Side-chain swaps in a nanobody against a bacterial nucleotidyl transferase domain protein

The target was a bacterial polymerase nucleotidyl transferase domain-containing protein.

Target sequence: MDKGLRGEPVIKEFKRRIEHRFPGELVRLLMFGSHARGEATADSDIDLLAVIRSEDWRRGDDIRDIGYELEIEHGLVLSTQVMSQQQYNGRKASGSTFLANVEREGIAV

Starting nanobody, numbered sequentially like the target: EVQLLESGGGLVQAGDSLRLSCAASGRTFSLKIMGWFRQAPGKEREFVAAIFLKSGSTYYADSVKGRFTISRDNAKNTVYLQMNSLKPEDTAIYYCAAGDPRPKGRKSVEERFNYWGQGTQVTVSS

This is the structural model for those sequences.
């Protein structure tokens, strides 16, 4: 039986909650790390990058809090990094190795 | 830092109710979650219930759903665990716990809590 990505229903719910609470805020949601590479185990973190429109760090905290609620509900780890679109574009232009890796292996969700 | 003080434990009979309280003091403005764990003799500590302080969302272990209710007094930095229809298997030391989210951790719900109370004994006799 192919179980696919163990966190997929949780990632879909995370996206749904973000869009409901903050319509239009989420530009991209990317999964990266071991789940995106197909190397995940049952204990692997789910690594996410959320790109948002707001420059306000408090909105980033709000999004991470939604993830934390899902961690508690499902007994898993959602390691969510949040950047504004401006931060994402700037770090990409300056050669961020992290973002290069995320773009190479990441899966849009 | 944050100190947690539990109260309300005791000896009751099966079917009875108890209400536990946990008062948080210190630098409580950073807390995002409070909750309850319990540990029966010879067993590992287990999650019971949690409440998110901003949203008010609540979560329960399957073994207590429908019988236990976690709630919060926003003005007092206090959470409560209302325990109804108590059973002998609910006998345990009950610990209040609180946390600010860790950026990364183990898969255990327990590892997401930074602060712990001393515990209060609940004993349910048949």
């Amino acid at each position: 039986m192919d179980k696919g990505l163990r966190g997929e229903p949780v990632i879909k719910e995370f996206k749904r909650r973000i869009e409901h609470r903050f319509p239009g805020e989420l530009v991209r949601l990317l999964m990266f790390g071991s789940h995106a590479r197909g190397e995940a185990t049952a204990d692997s973190d789910i690594d996410l990058l959320a790109v948002i429109r707001s420059e306000d760090w408090r909105r980033g905290d709000d999004i991470r809090d939604i993830g934390y609620e899902l961690e508690i509900e499902h007994g898993l780890v959602l390691s969510t990094q949040v950047m504004s679109q401006q931060q994402y574009n700037g770090r990409k232009a300056s050669g961020s190795t992290f973002l290069a890796n995320v773009e190479r292996e990441g899966i849009a969700v | 830092e944050v100190q947690l003080l539990e109260s309300g434990g005791g000896l009751v009979q099966a079917g009875d109710s108890l209400r536990l309280s946990c008062a948080a003091s210190g630098r409580t403005f950073s807390l995002k979650i409070m909750g309850w764990f319990r540990q029966a003799p010879g067993k590992e500590r287990e999650f019971v219930a949690a409440i998110f302080l901003k949203s008010g969302s609540t979560y329960y272990a399957d073994s207590v759903k429908g019988r236990f209710t976690i709630s919060r007094d926003n003005a007092k930095n206090t959470v409560y665990l209302q325990m109804n229809s108590l059973k002998p298997e609910d006998t345990a030391i009950y610990y209040c716990a609180a946390g600010d989210p860790r950026p990364k951790g183990r898969k255990s719900v327990e590892e997401r809590f930074n602060y712990w109370g001393q515990g209060t004994q609940v004993t349910v006799s048949s």

All structures and changes in binding described here came from computation, not from experiment.

The first variant, K32->Y + I33->P + K107->I, was predicted to bind more weakly than the starting nanobody. In CDR1, K32 had formed a salt bridge with target D65 and I33 had rested against target Y68 and I72, while K107 in CDR3 had touched target D43. The variant could not be placed reliably. Removing positive charges from beside an acidic surface may have hurt, as may the proline. The start remained the working design.

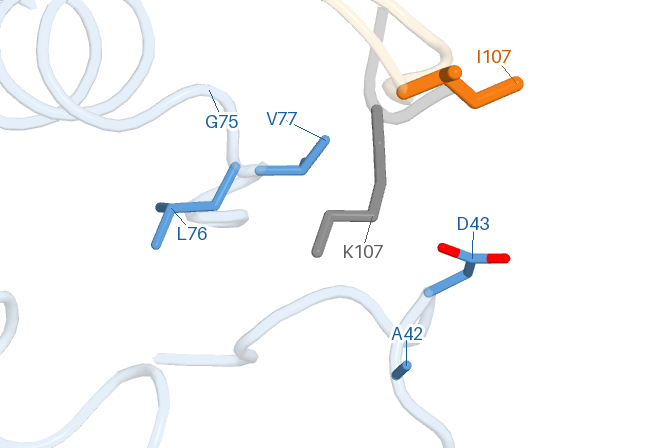
K107->I near target D43 and V77, with the old side chain gray, the new one orange and target residues blue. Here and below, any dashes link polar atoms that lie close in one sampled model; the text follows the consensus of the predictions, so the two can differ.

With I33->V + G105->R, predicted binding was essentially unchanged. The shorter valine lost steady contact with the target. In CDR3, the arginine made a salt bridge to target D45, which glycine had only grazed, and binder F113 met target I72. Gains and losses may have cancelled, and neither swap was kept.

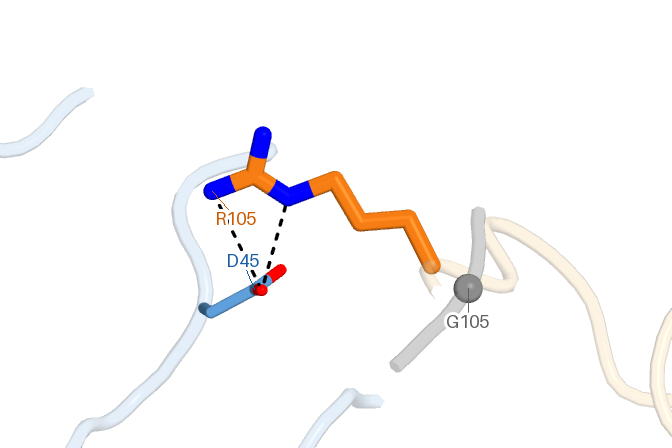
G105->R beside target D45.

Y59->R + R106->Y was disfavored by the calculation. Y59 in CDR2 had hydrogen-bonded to target E69 and lain against I72 and E73, whereas R106 in CDR3 had scarcely reached target V77. No dependable complex emerged. Arginine might seem suited to nearby glutamates, but it probably could not replace a ring that also covered a hydrophobic side chain.

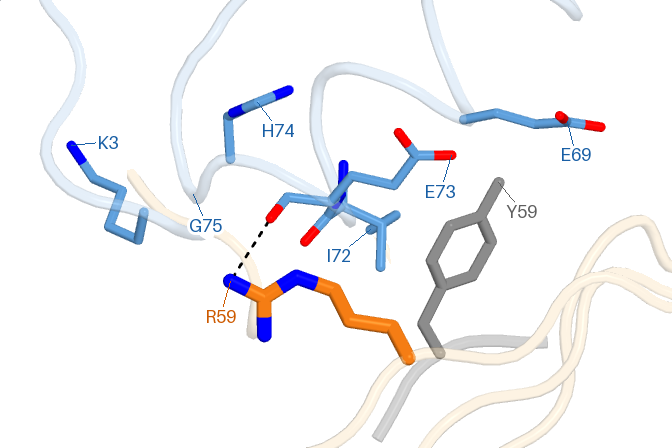
Y59->R near target E69, I72 and E73.

Predicted affinity was lower for I33->T + S57->P, which had no trustworthy placement. Threonine brought a hydroxyl to the position that had faced target Y68 and I72. Proline could not donate the hydrogen bond that S57 in CDR2 had given target E69. Either swap could have been responsible.

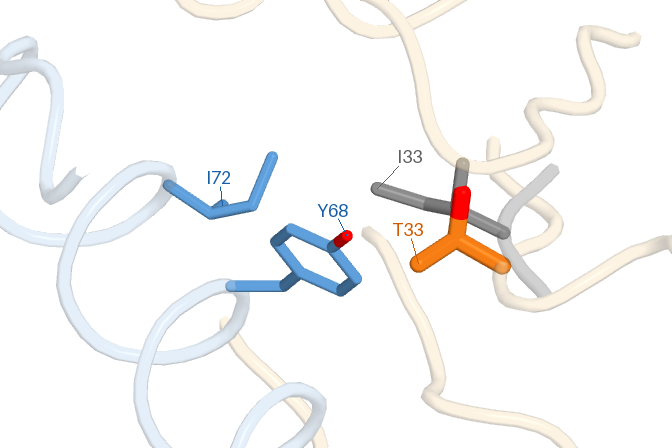
I33->T beside target Y68 and I72.

F52->Y + R112->K was less likely to bind, by the model. F52 in CDR2 had leaned on target Y68, E69 and I72. R112 in CDR3 had touched target Y68 and I72, paired with E71, and formed backbone hydrogen bonds involving Y68 and L76. Both swaps looked conservative, yet the binding mode became uncertain. Lysine kept the charge but lacked arginine's broad hydrogen-bonding head, and tyrosine added a hydroxyl that may not have fitted.

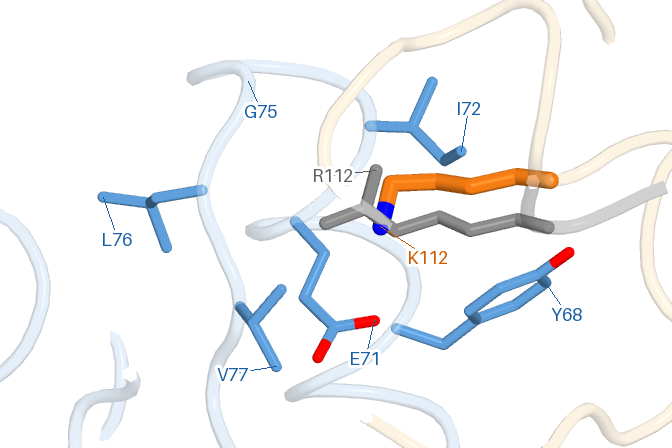
R112->K near target Y68, E71, I72 and L76.

The CDR2 pair K54->L + S57->T reduced predicted binding and left the complex poorly defined. Leucine could not keep the salt bridge from K54 to target D62, a plausible cost. Threonine retained a hydroxyl like the one S57 had offered target E69, although its branching may have altered the geometry.

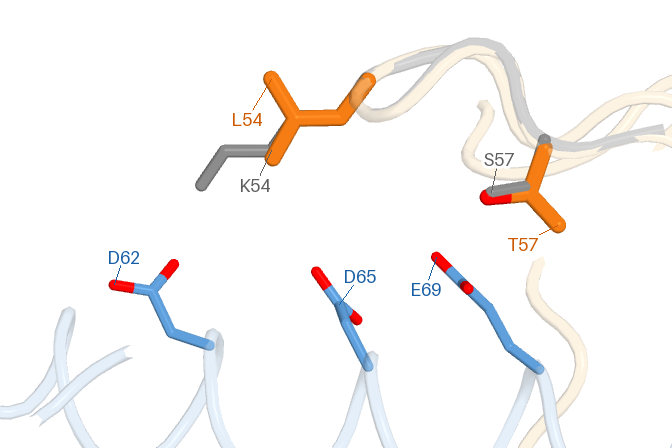
K54->L + S57->T laid onto the earlier design's pose, with target D62, D65 and E69.

The calculation also disfavored I33->L + F52->R + K107->H, finding no convincing arrangement. I33 and F52 had shared the patch formed by target Y68 and I72, and K107 had bordered target D43. Putting a charge in place of the phenyl ring seemed the harshest change, but the three swaps could not be separated.

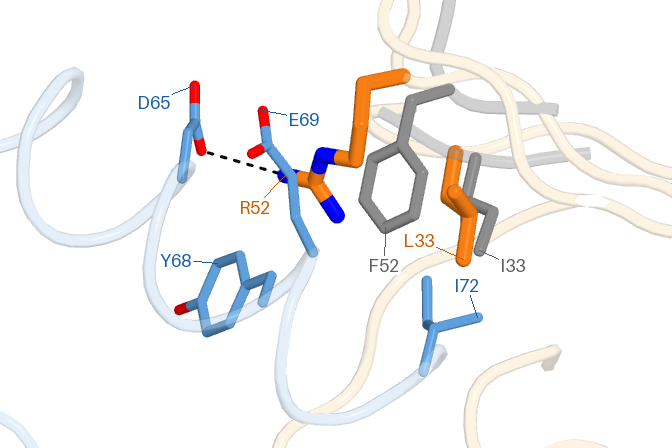
F52->R and I33->L near target D65, Y68, E69 and I72.

K104->P + G105->R left predicted affinity about where it was. Both CDR3 positions had only brushed target D45. The proline made no lasting contact, and this time the arginine paired with target E71. A salt bridge from position 105 had again come without a net gain, so the working design stayed the same.

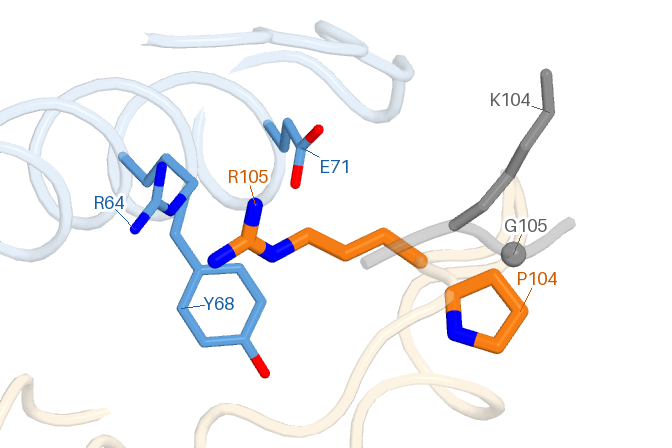
G105->R and K104->P, with the old binder laid onto the new pose, near target R64, Y68 and E71.

F52->Y + Y59->F + G105->A was predicted to bind more weakly, with no reliable structure for the complex. It added a hydroxyl to the ring facing target Y68, E69 and I72, and removed the one through which Y59 had bonded to E69. G105 had been peripheral, so the aromatic swaps were the likelier causes, though a loss of loop flexibility was possible too.

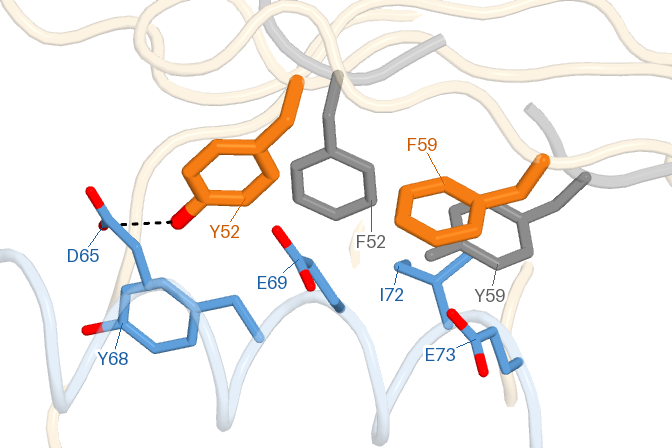
F52->Y and Y59->F near target Y68, E69, I72 and E73.

For I33->V + S57->N, predicted affinity was higher. Valine kept contact with target Y68 but not I72. Asparagine preserved the hydrogen bond to target E69 and also nestled against that residue. Binder F47 and F113 now reached target I72, while Y59 slipped off it. Because I33->V had earlier appeared in a neutral variant, asparagine's closer fit was a tempting but unproven explanation. Both swaps entered the working design.

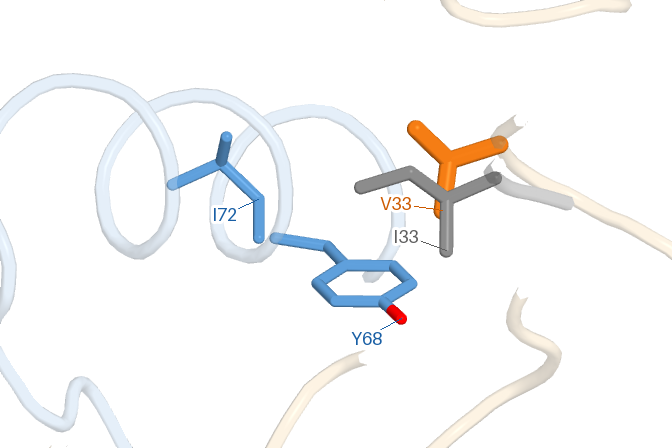
I33->V beside target Y68 and I72.

P101->F + R106->A, both in CDR3, was predicted to bind much more tightly. Proline had made no consistent contact, whereas phenylalanine lay against target Y68. Alanine, like the arginine before it, merely skimmed target V77. Binder Y59 regained target I72, V109 met G75, and R112 bonded to the backbone of L78, although K32, V33 and K107 each lost some contact. Burying aromatic surface against Y68 plausibly drove the gain, but shortening residue 106 may have helped the loop settle. Both swaps were carried forward.

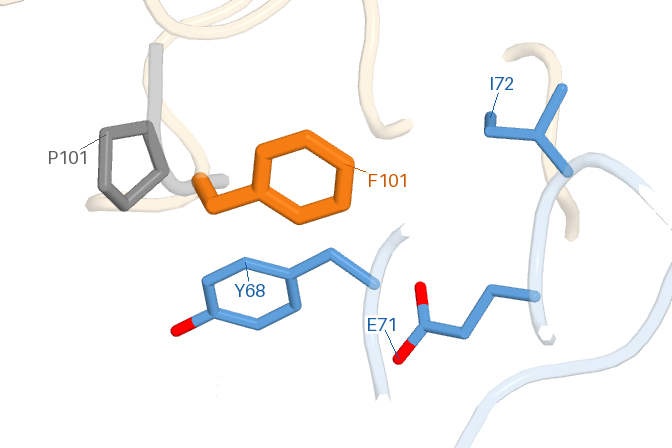
P101->F near target Y68, E71 and I72.

Predicted binding was sharply reduced by F101->Y + R112->Q. The tyrosine touched target R64 in place of Y68. Glutamine made contacts with target Y68, E71, I72 and the L76 backbone, but gave up arginine's salt bridge to E71 and its bond to L78. The new contacts apparently could not make up for the lost charge pair, the displaced ring, or both.

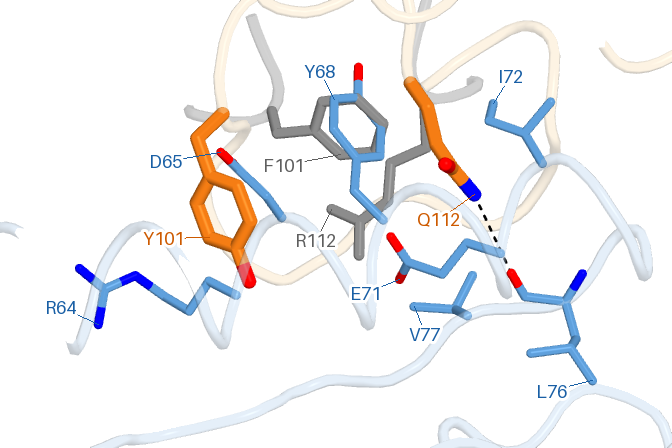
R112->Q and F101->Y near target R64, Y68, E71 and L76.

A50->P + F113->Y was far less likely to bind, by the model, and could not be positioned with confidence. A50, at the start of CDR2, had only grazed target I72, while F113 had pressed against it. Proline may have distorted the strand supporting CDR2, though this variant alone could not clear the tyrosine.

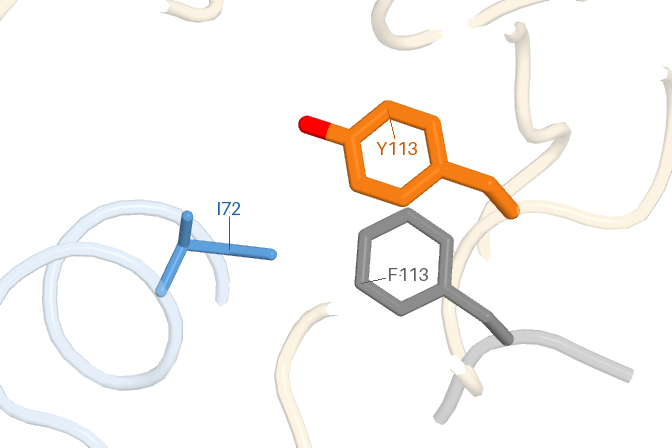
F113->Y beside target I72.

S55->T + S108->T + F113->Y improved predicted binding. T55 in CDR2 kept serine's hydrogen bond to target E69 and added close contact, probably through its methyl group. T108 in CDR3 stayed at the fringe near target V77, and Y113 held the contact with I72. Binder V33 reached target I72 as F47 and F52 left it, F52 and K54 engaged target D65, and R112 lost its bond to L78. All three swaps joined the working design. Since Y113 was tolerated here, A50->P became the likelier cause of the preceding loss.

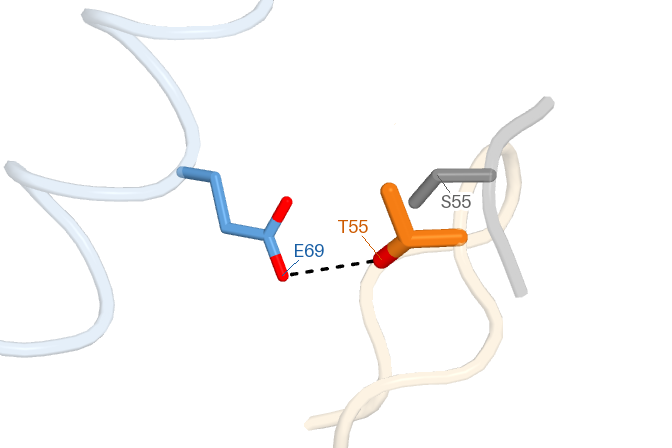
S55->T beside target E69.

K107->I + R112->D was strongly disfavored by the calculation, and no credible complex formed. In the working design, K107 had paired with target D45 and R112 with target E71. The swaps removed both salt bridges, and the aspartate would be expected to repel the glutamate that arginine had attracted.

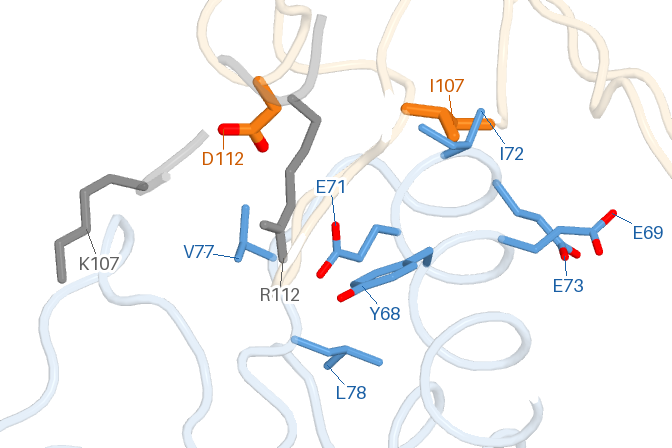
K107->I + R112->D laid onto the earlier design's pose, near target Y68, E71, I72 and V77.

Predicted affinity was much lower with T55->S + N57->R. Serine still bonded to target E69 but lost threonine's snug contact. Arginine abandoned asparagine's bond to E69 and ended up against the like charge of target R17. The binder shifted, with F52 leaving target D65 and Y68 and Y59 losing its bond to E69. Serine had served in earlier designs, so the long, charged arginine was the main suspect.

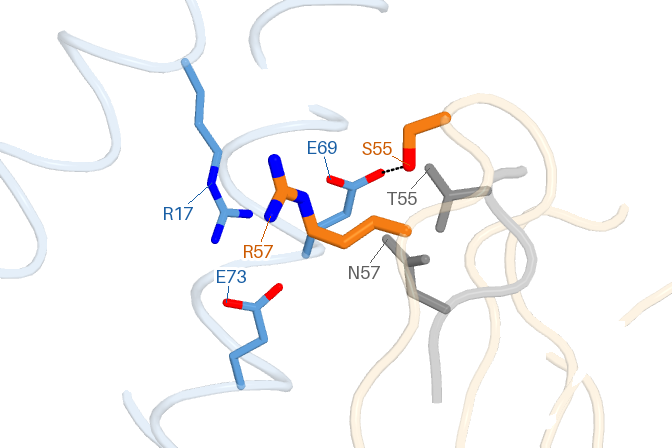
N57->R and T55->S near target R17, E69 and E73.

F101->Y + R112->L was predicted to bind more weakly. Phenylalanine had covered target Y68 and I72, but tyrosine hardly reached Y68. Leucine lay against target Y68 and E71 and made a backbone hydrogen bond to Y68, yet could form no salt bridge. The binder moved, and K54 lost its pairing with target D62. F101->Y had again been coupled to the loss of R112, so their separate costs remained unknown.

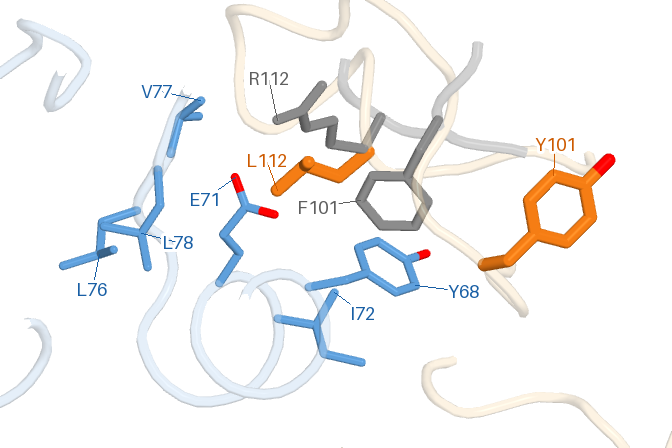
R112->L and F101->Y near target Y68, E71 and I72.

With F52->K + A106->D, predicted binding was greatly reduced and the placement was unreliable. F52 had spanned target D65, Y68 and E69, and a flexible lysine probably could not replace that flat surface despite the neighboring acids. A106 had lightly touched target D45 and V77, so aspartate there may have added repulsion.

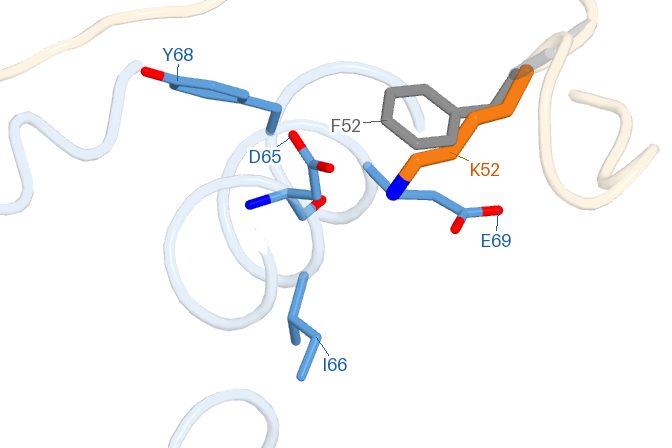
F52->K laid onto the earlier design's pose, with target D65, Y68 and E69.

The calculation heavily disfavored V33->G + T55->R. Glycine lost valine's contact with target I72. Arginine replaced threonine's hydrogen bond to target E69 with a salt bridge, but also crowded the positively charged target R21. Binder K32 left target Y68, and F52 and K54 lost contacts with D65. Repulsion and the missing hydrophobic side chain may both have outweighed the new charge pair.

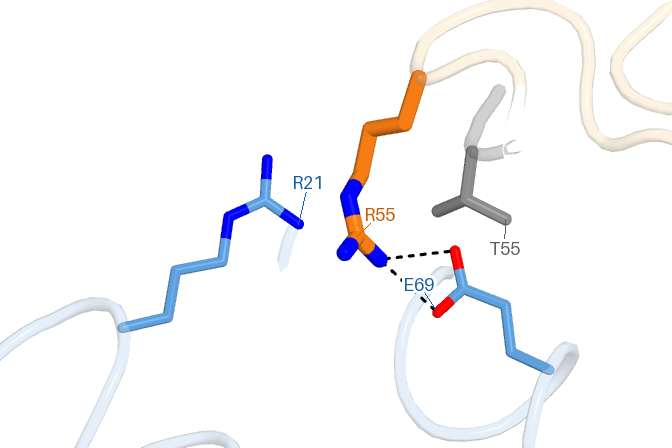
T55->R near target R21 and E69.

The best design overall carried I33->V + S55->T + S57->N + P101->F + R106->A + S108->T + F113->Y. It had a confidently modelled interface and was predicted to bind much more tightly than the start.

Final sequence: EVQLLESGGGLVQAGDSLRLSCAASGRTFSLKVMGWFRQAPGKEREFVAAIFLKTGNTYYADSVKGRFTISRDNAKNTVYLQMNSLKPEDTAIYYCAAGDFRPKGAKTVEERYNYWGQGTQVTVSS

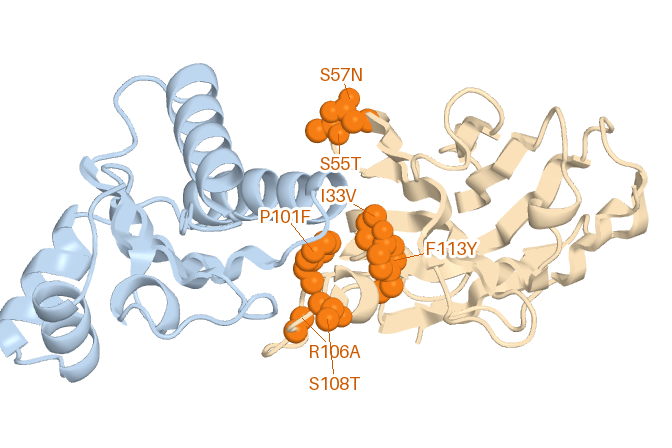
The whole final complex, with the target pale blue, the binder pale orange and side chains that differ from the start as orange spheres.

The predictions favored a binder that covered the target's helical Y68 and I72 with hydrophobic side chains and met the surrounding acids with well-placed partners. Binder F52, F101, Y113, V33 and V109 supplied the cover. Target E69 was best served by neutral hydrogen-bond donors: compact T55 and N57, and Y59, whose ring also reached I72. Positive charges suited binder K32 and K54 opposite target D65 and D62, K107 opposite D45, and R112 opposite E71.

The predictions argued against replacing F52 or R112, even conservatively, and against tyrosine at binder position 101. They also disfavored arginine at 55 or 57, close to target R21 and R17, acidic residues at 106 or 112, and proline at 33, 50 or 57. Because swaps always came in groups, these preferences were inferences about each position. Adding a salt bridge never sufficed to raise predicted affinity, and the largest gain came with a new aromatic ring against target Y68.